Biochemist: The target is an antibiotic biosynthesis monooxygenase from Alphaproteobacteria: MMTTLRLQTSAILLAGSIFNGGGAMAQEGPGQGYARIANGAYSVVAEVRAKPGKEAELRAITLPLIELVRGDPANLVYFLQENRETPGHFIFYEIFANEADFEAHNAMPYVQEWFAKLPDLAEGGVKVMRMQVLAPAGN

The starting design is an 80-residue minibinder: MKLEVNVYKLDLKDFEDAEEAIEAVEYLLEEERKKKGEPPKVLRINIVDENGDTTIFAWPVDEGSAEKAKKVLKEYLESL

Computed backbone of the complex, before any changes:
């Protein structure tokens, strides 16, 4: 049964070029950034595999996502990883404060444009595992 | 650049077989194509399999996408 039909008009650029609130950013030493990820934070492990012979092309269209996503303050962690044994097999490791932030990321035009290129480059779709971060209770 | 994205969730338990699910996606792509206009459109399909796992597919809404979707989905559904 088809359940939901949605129409979304063009990219929502509420990127009013407002630098809200974020003044000087403190740099943390090694490992300290991980300690600031809250218990229950919304994490995603997403998997995509290139079609045979499309490994370099899939990599090329995927690498630009790193800078775009890391420029989004809602993204807490974003690692694009490629299997050492299997060129073209990629894993995204992503952490957001909550599911709504992940869904907003997934709706971004540059993410949607990336998805639209996958039929010619990827074997299957993007498999998504939804995770929560387990962390000790705060100090 | 503007991009219109239409998102659908398809739960495989709601279909009798793979062919029915594929036909639903082909139908959606053709119906969106008939609504010609600006801006460019993308159809995103979130498929939930019988184990509850989600796999996300997307296609531009243009000529030929229904045929590509059929091929991709056939391979995917056979792999389950």
């Amino acid at each position: 049964m088809m359940t939901t039909l949605r129409l979304q008009t063009s990219a929502i650029l509420l990127a009013g070029s407002i630098f809200n609130g974020g003044g000087a950013m403190a740099q943390e030493g090694p490992g300290q950034g991980y300690a600031r990820i809250a218990n229950g934070a919304y994490s995603v492990v997403a998997e995509v595999r290139a079609k045979p012979g499309k490994e370099a092309e899939l990599r090329a269209i995927t690498l630009p996502l790193i800078e775009l996503v890391r420029g989004d303050p809602a993204n807490l962690v974003y690692f694009l990883q490629e299997n050492r044994e299997t060129p073209g097999h990629f894993i995204f490791y992503e952490i957001f404060a909550n599911e709504a932030d992940f869904e907003a990321h997934n709706a971004m035009p540059y993410v949607q444009e990336w998805f639209a290129k996958l039929p010619d480059l990827a074997e299957g779709g993007v498999k998504v595992m939804r995770m929560q971060v387990l962390a000790p209770a705060g100090n | 650049m503007k991009l219109e994205v239409n998102v659908y969730k398809l739960d495989l338990k709601d279909f009798e077989d793979a062919e029915e699910a594929i036909e639903a996606v082909e139908y959606l792509l053709e119906e969106e194509r008939k609504k010609k206009g600006e801006p460019p459109k993308v159809l995103r399909i979130n498929i939930v399999d019988e184990n509850g796992d989600t796999t996300i597919f997307a296609w531009p809404v243009d000529e030929g996408s229904a045929e590509k979707a059929k091929k991709v989905l056939k391979e995917y559904l056979e792999s389950l």

How does it sit?

Structural biologist: Its third strand pairs with a target strand, binder T54 and I56 making backbone hydrogen bonds to V128 and V126. Binder L3, V5, V42 and strand 3 side chains cover a helical stretch of the target, P109 to P119. All structures and outcomes here are computed, so real binding may differ.

Biochemist: The first trial edits the binder from V to H at position 5, K to N at 9, D to Y at 14 and R to E at 44.

Structural biologist: Predicted affinity is about unchanged, so the start remains the parent sequence. The pose shifts: H5 on strand 1 and E44 on strand 2 hydrogen-bond to target Q112, while R44's bond to the N106 backbone disappears. Positions 9 and 14 make no lasting contact.

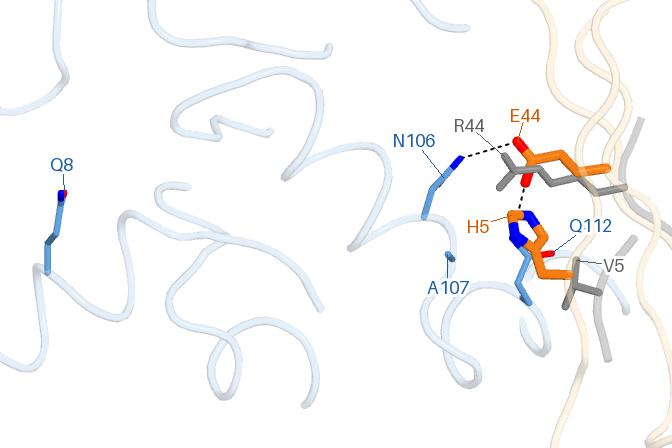
Edits at 5 and 44 near target N106, A107 and Q112, with old side chains gray, new ones orange and target residues blue. The close-ups each come from a single predicted structure, whose polar contacts are dashed; the text counts only contacts that most of the models share.

Biochemist: What about M to W at position 1, K to E at 2, T to I at 55 and I to A at 56?

Structural biologist: The modelled interaction gets far weaker, with no reliable pose. I56 lay against target F115 and V128, and alanine may leave a hollow there, though any of the four could contribute.

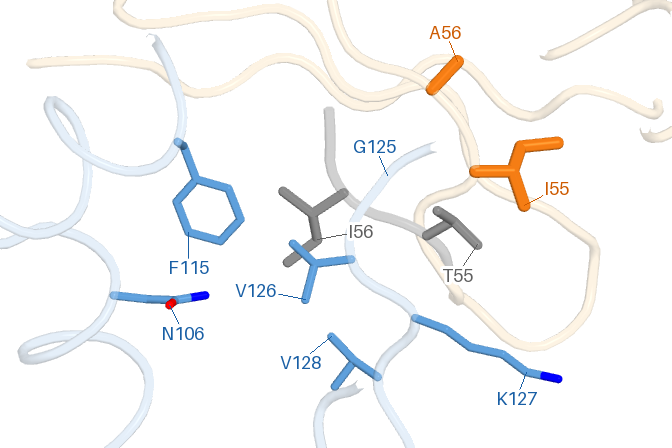
Edits at 55 and 56, overlaid on the earlier pose, near target F115, G125 and V128.

Biochemist: And L to A at position 3, D to A at 14, L to V at 28 and F to Y at 57?

Structural biologist: This underperforms in silico, and its placement is uncertain. L3 covered target P109, Q112 and E113, which alanine could hardly do, and F57 rested on G124 and G125. No edit is isolated.

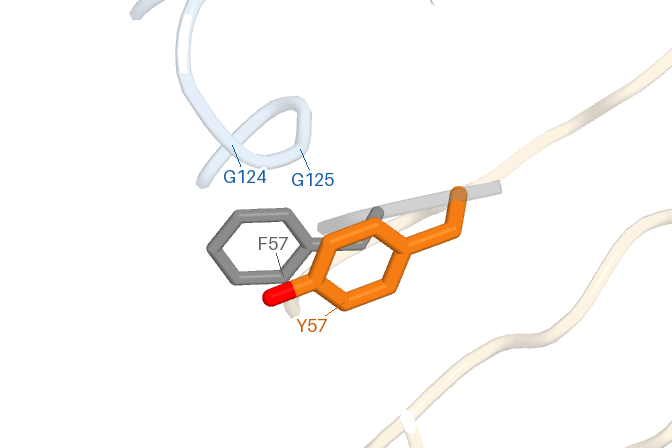
F to Y at 57 beside target G124 and G125.

Biochemist: K to E at position 36, in a loop?

Structural biologist: Predicted affinity increases, making this the parent sequence. Neither side chain stays in touch with the target; the pose shifts and binder P60 leaves A116. The contacts don't explain the gain.

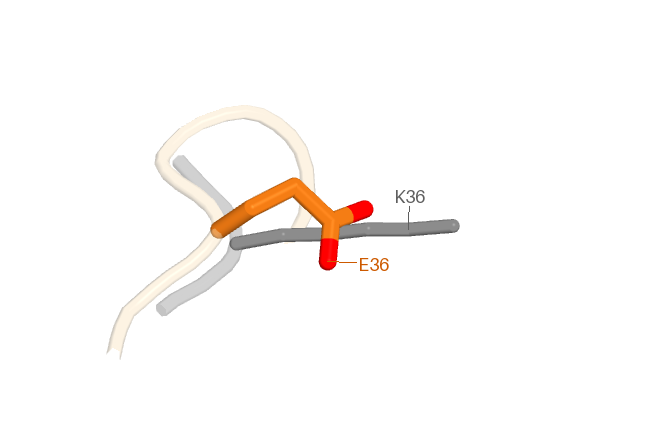
K to E at 36, with the old binder overlaid on the new pose and no target residue nearby.

Biochemist: P to Y at position 60, on strand 3?

Structural biologist: It is predicted to bind more tightly and is carried forward. Proline only grazed target P119, whereas tyrosine rests on A116, plausibly burying more surface. The pose also shifts, bringing binder T55 against V126.

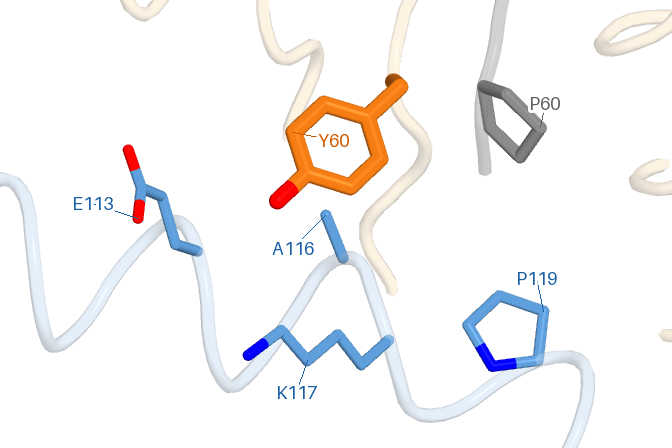
P to Y at 60 near target A116 and P119.

Biochemist: N to Y at position 6, on strand 1?

Structural biologist: Predicted affinity is much lower, and no dependable pose emerges. N6 had no persistent target contact, so the bulky ring may disturb the binder's own fold.

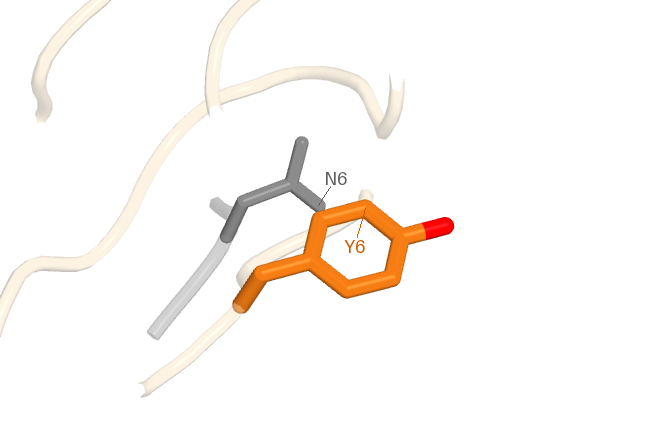
N to Y at 6, overlaid on the earlier pose, with no target residue nearby.

Biochemist: W to F at position 59, with Y to N at 60?

Structural biologist: The modelled interaction gets weaker. F59 only brushes target P119, where tryptophan packed, and N60 meets P119 instead of A116. Shrinking both strand 3 neighbours probably leaves this helix less covered.

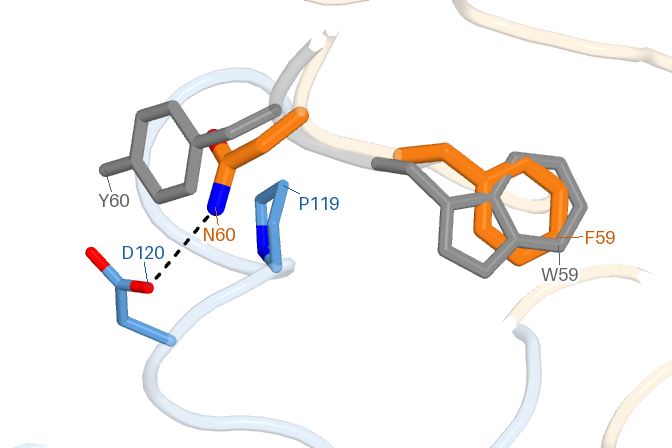
Edits at 59 and 60 near target P119 and D120, with the old binder overlaid on the new pose.

Biochemist: K to E at position 68, on helix 2?

Structural biologist: Predicted affinity decreases. Lysine sat at the fringe of target D120, and glutamate puts a negative charge beside that acid, suggesting repulsion.

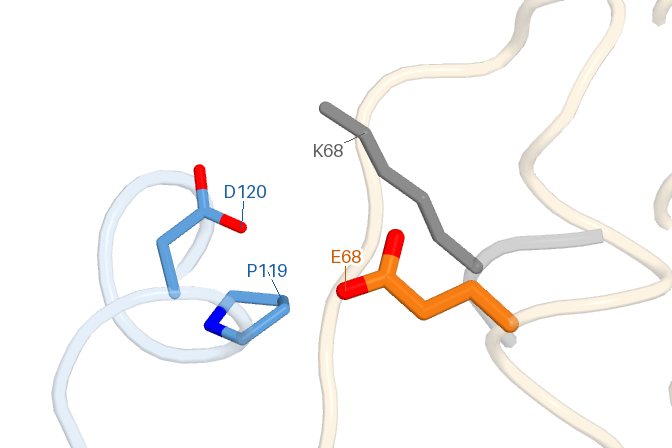
K to E at 68 near target P119 and D120.

Biochemist: A to F at position 24, N to D at 46, W to F at 59 and A to P at 66?

Structural biologist: The combination outperforms in silico and becomes the parent sequence. Only F59 contacts the target, resting on P119 as tryptophan did, while binder A58 gains A116. Credit can't be assigned, but phenylalanine seems acceptable with Y60 beside it.

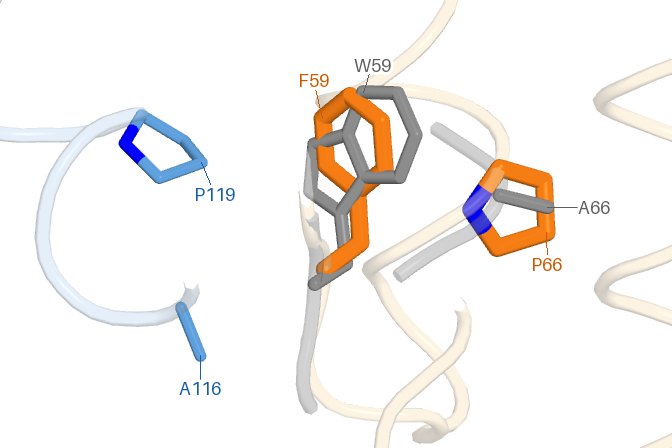
Edits at 59 and 66, shown with target A116 and P119.

Biochemist: Y to E at position 60?

Structural biologist: It is predicted to bind more weakly. Glutamate still reaches target A116, but binder A58 loses A116 and T55 loses K127. A charged group probably covers alanine's methyl less well than a ring.

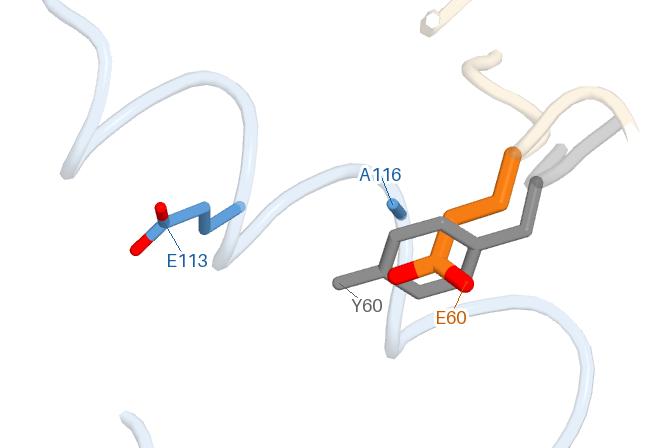
Y to E at 60 near target E113 and A116.

Biochemist: F to I at position 57?

Structural biologist: Predicted affinity holds about level, and the parent sequence stays. Isoleucine lies on target G124 and G125 as phenylalanine did, so this loop seems not to need a ring.

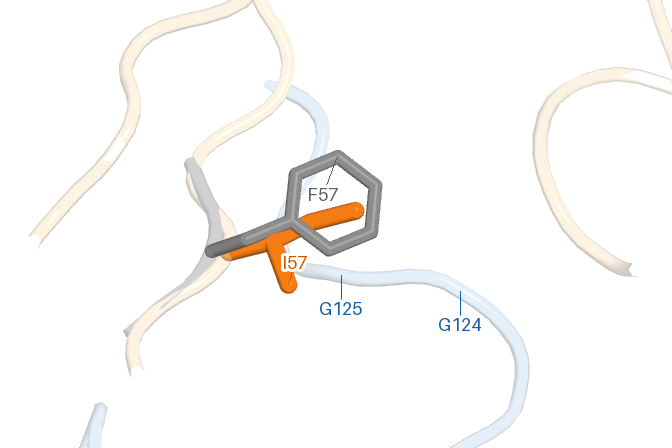
F to I at 57 beside target G124 and G125.

Biochemist: F to K at the same position?

Structural biologist: Predicted affinity decreases sharply. Lysine hydrogen-bonds to the target's G124 backbone but gives up packing on both glycines, and binder D53 loses its salt bridge to K127. Glycines expose flat backbone, apparently better covered by a nonpolar group.

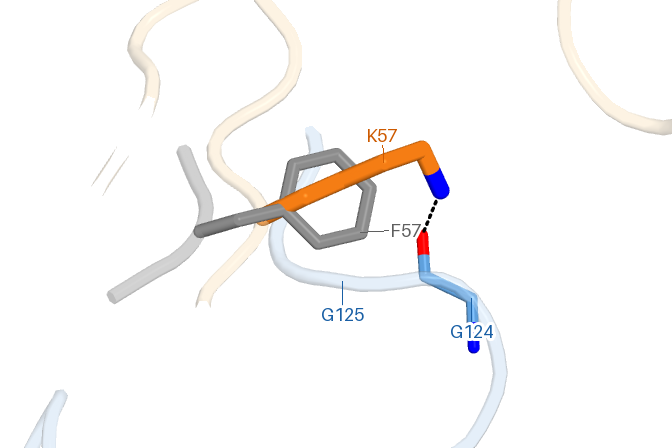
F to K at 57 beside target G124 and G125.

Biochemist: D to E at position 46, T to S at 54, F to Y at 57 and E to K at 63?

Structural biologist: The variant underperforms in silico. E46 on strand 2 gains a salt bridge to target R130, but S54 lacks threonine's hydrogen bond to it, and binder K9 comes near that positive charge. D53 also loses target K127. Y57 still covers the glycines and K63 stays clear, with no single cause evident.

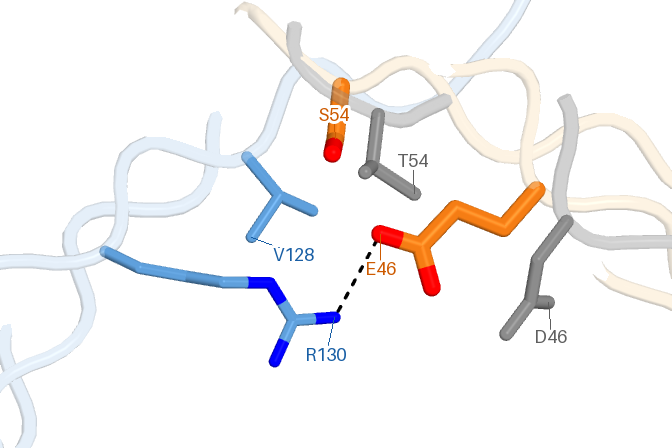
Edits at 46 and 54 near target V128 and R130.

Biochemist: R to N at position 44?

Structural biologist: The modelled interaction is much the same, so arginine stays. It only skims target N106, Q112 and F115; asparagine hydrogen-bonds to Q112, which alone seems insufficient.

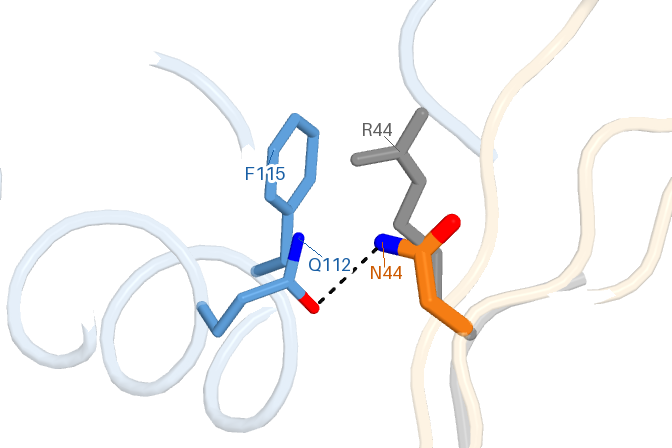
R to N at 44 near target Q112 and F115, with the old binder overlaid on the new pose.

Biochemist: K to R at position 68?

Structural biologist: Predicted affinity is lower. In this parent sequence, lysine lies on target P119 and forms a salt bridge with D120, while arginine hardly reaches D120. Fit appears to matter alongside charge.

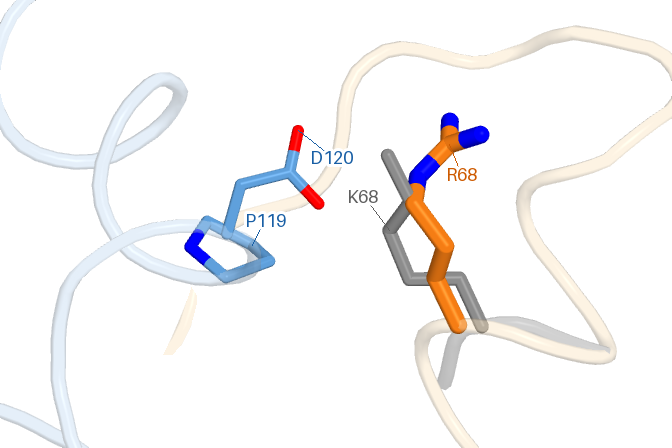
K to R at 68 near target P119 and D120.

Biochemist: I to M at position 56?

Structural biologist: Predicted affinity scarcely moves, and isoleucine stays. Methionine keeps the contacts with target F115, V126 and V128 and adds F102, without evident benefit.

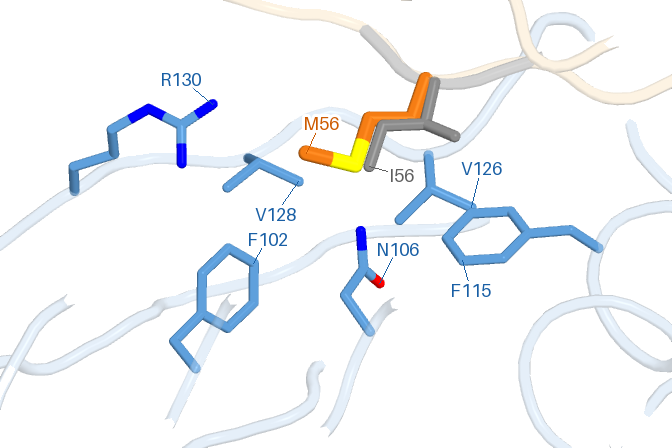
I to M at 56 among target F102, F115, V126 and V128.

Biochemist: R to H at position 44, with I to E at 56?

Structural biologist: The modelled interaction gets stronger, giving a new parent sequence. Where arginine made glancing contact, H44 hydrogen-bonds to target Q112 and packs against it and F115. E56 keeps isoleucine's packing and backbone bond, and adds a salt bridge to R130. Either edit, or both, could be responsible.

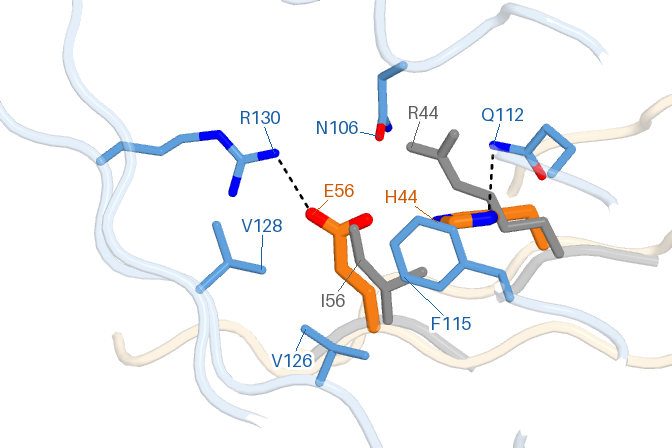
Edits at 44 and 56 near target Q112, F115, V128 and R130.

Biochemist: H to A at position 44, with E to K at 75?

Structural biologist: This is predicted to bind far more weakly. Alanine loses the hydrogen bond to target Q112 and the packing on F115. On helix 2, K75 turns a like-charge pairing with target E123 into a salt bridge, so losing histidine is the likelier cause, though unproven.

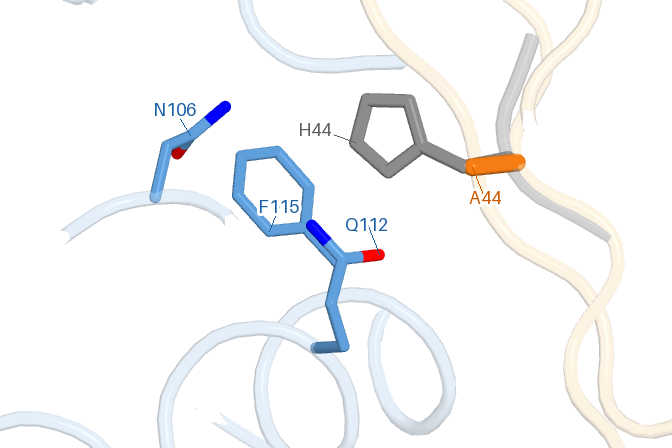
H to A at 44 near target N106, Q112 and F115.

Biochemist: Which design is best overall?

Structural biologist: The one carrying F24, E36, H44, D46, E56, F59, Y60 and P66, with a confidently modelled interface and far higher predicted affinity than the start: MKLEVNVYKLDLKDFEDAEEAIEFVEYLLEEERKKEGEPPKVLHIDIVDENGDTTEFAFYVDEGSPEKAKKVLKEYLESL

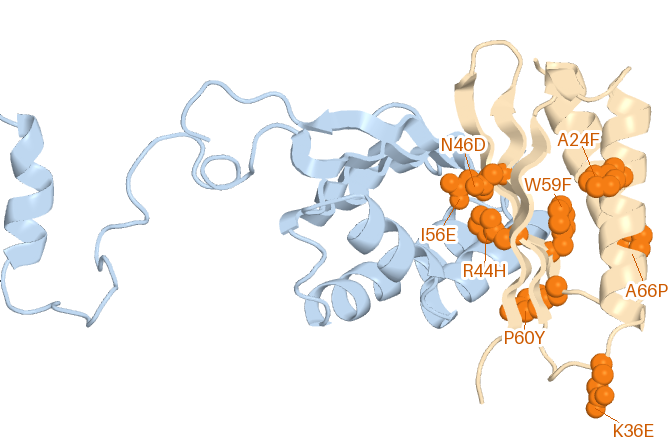
The final complex, with target pale blue, binder pale orange and side chains that differ from the start as orange spheres.

Biochemist: What does this target want from a binder?

Structural biologist: The predictions favor a strand paired with target V126 and V128 through binder positions 54 and 56. Position 56 suits a side chain large enough to cover F115 and V128, including glutamate reaching R130, here partnered by histidine at 44 against Q112 and F115. They favor phenylalanine or isoleucine at 57 over the glycines, rings at 59 and 60 on P119 and A116, lysine at 68 for D120, and keeping L3 on the helix and D53 beside K127.

They disfavor lysine at 57, glutamate at 60, glutamate or arginine at 68 and tyrosine at 6. Alanine at 3, 44 or 56 is suspect, though seen only alongside other edits. An added hydrogen bond or salt bridge does not guarantee higher predicted affinity, especially when packing is lost.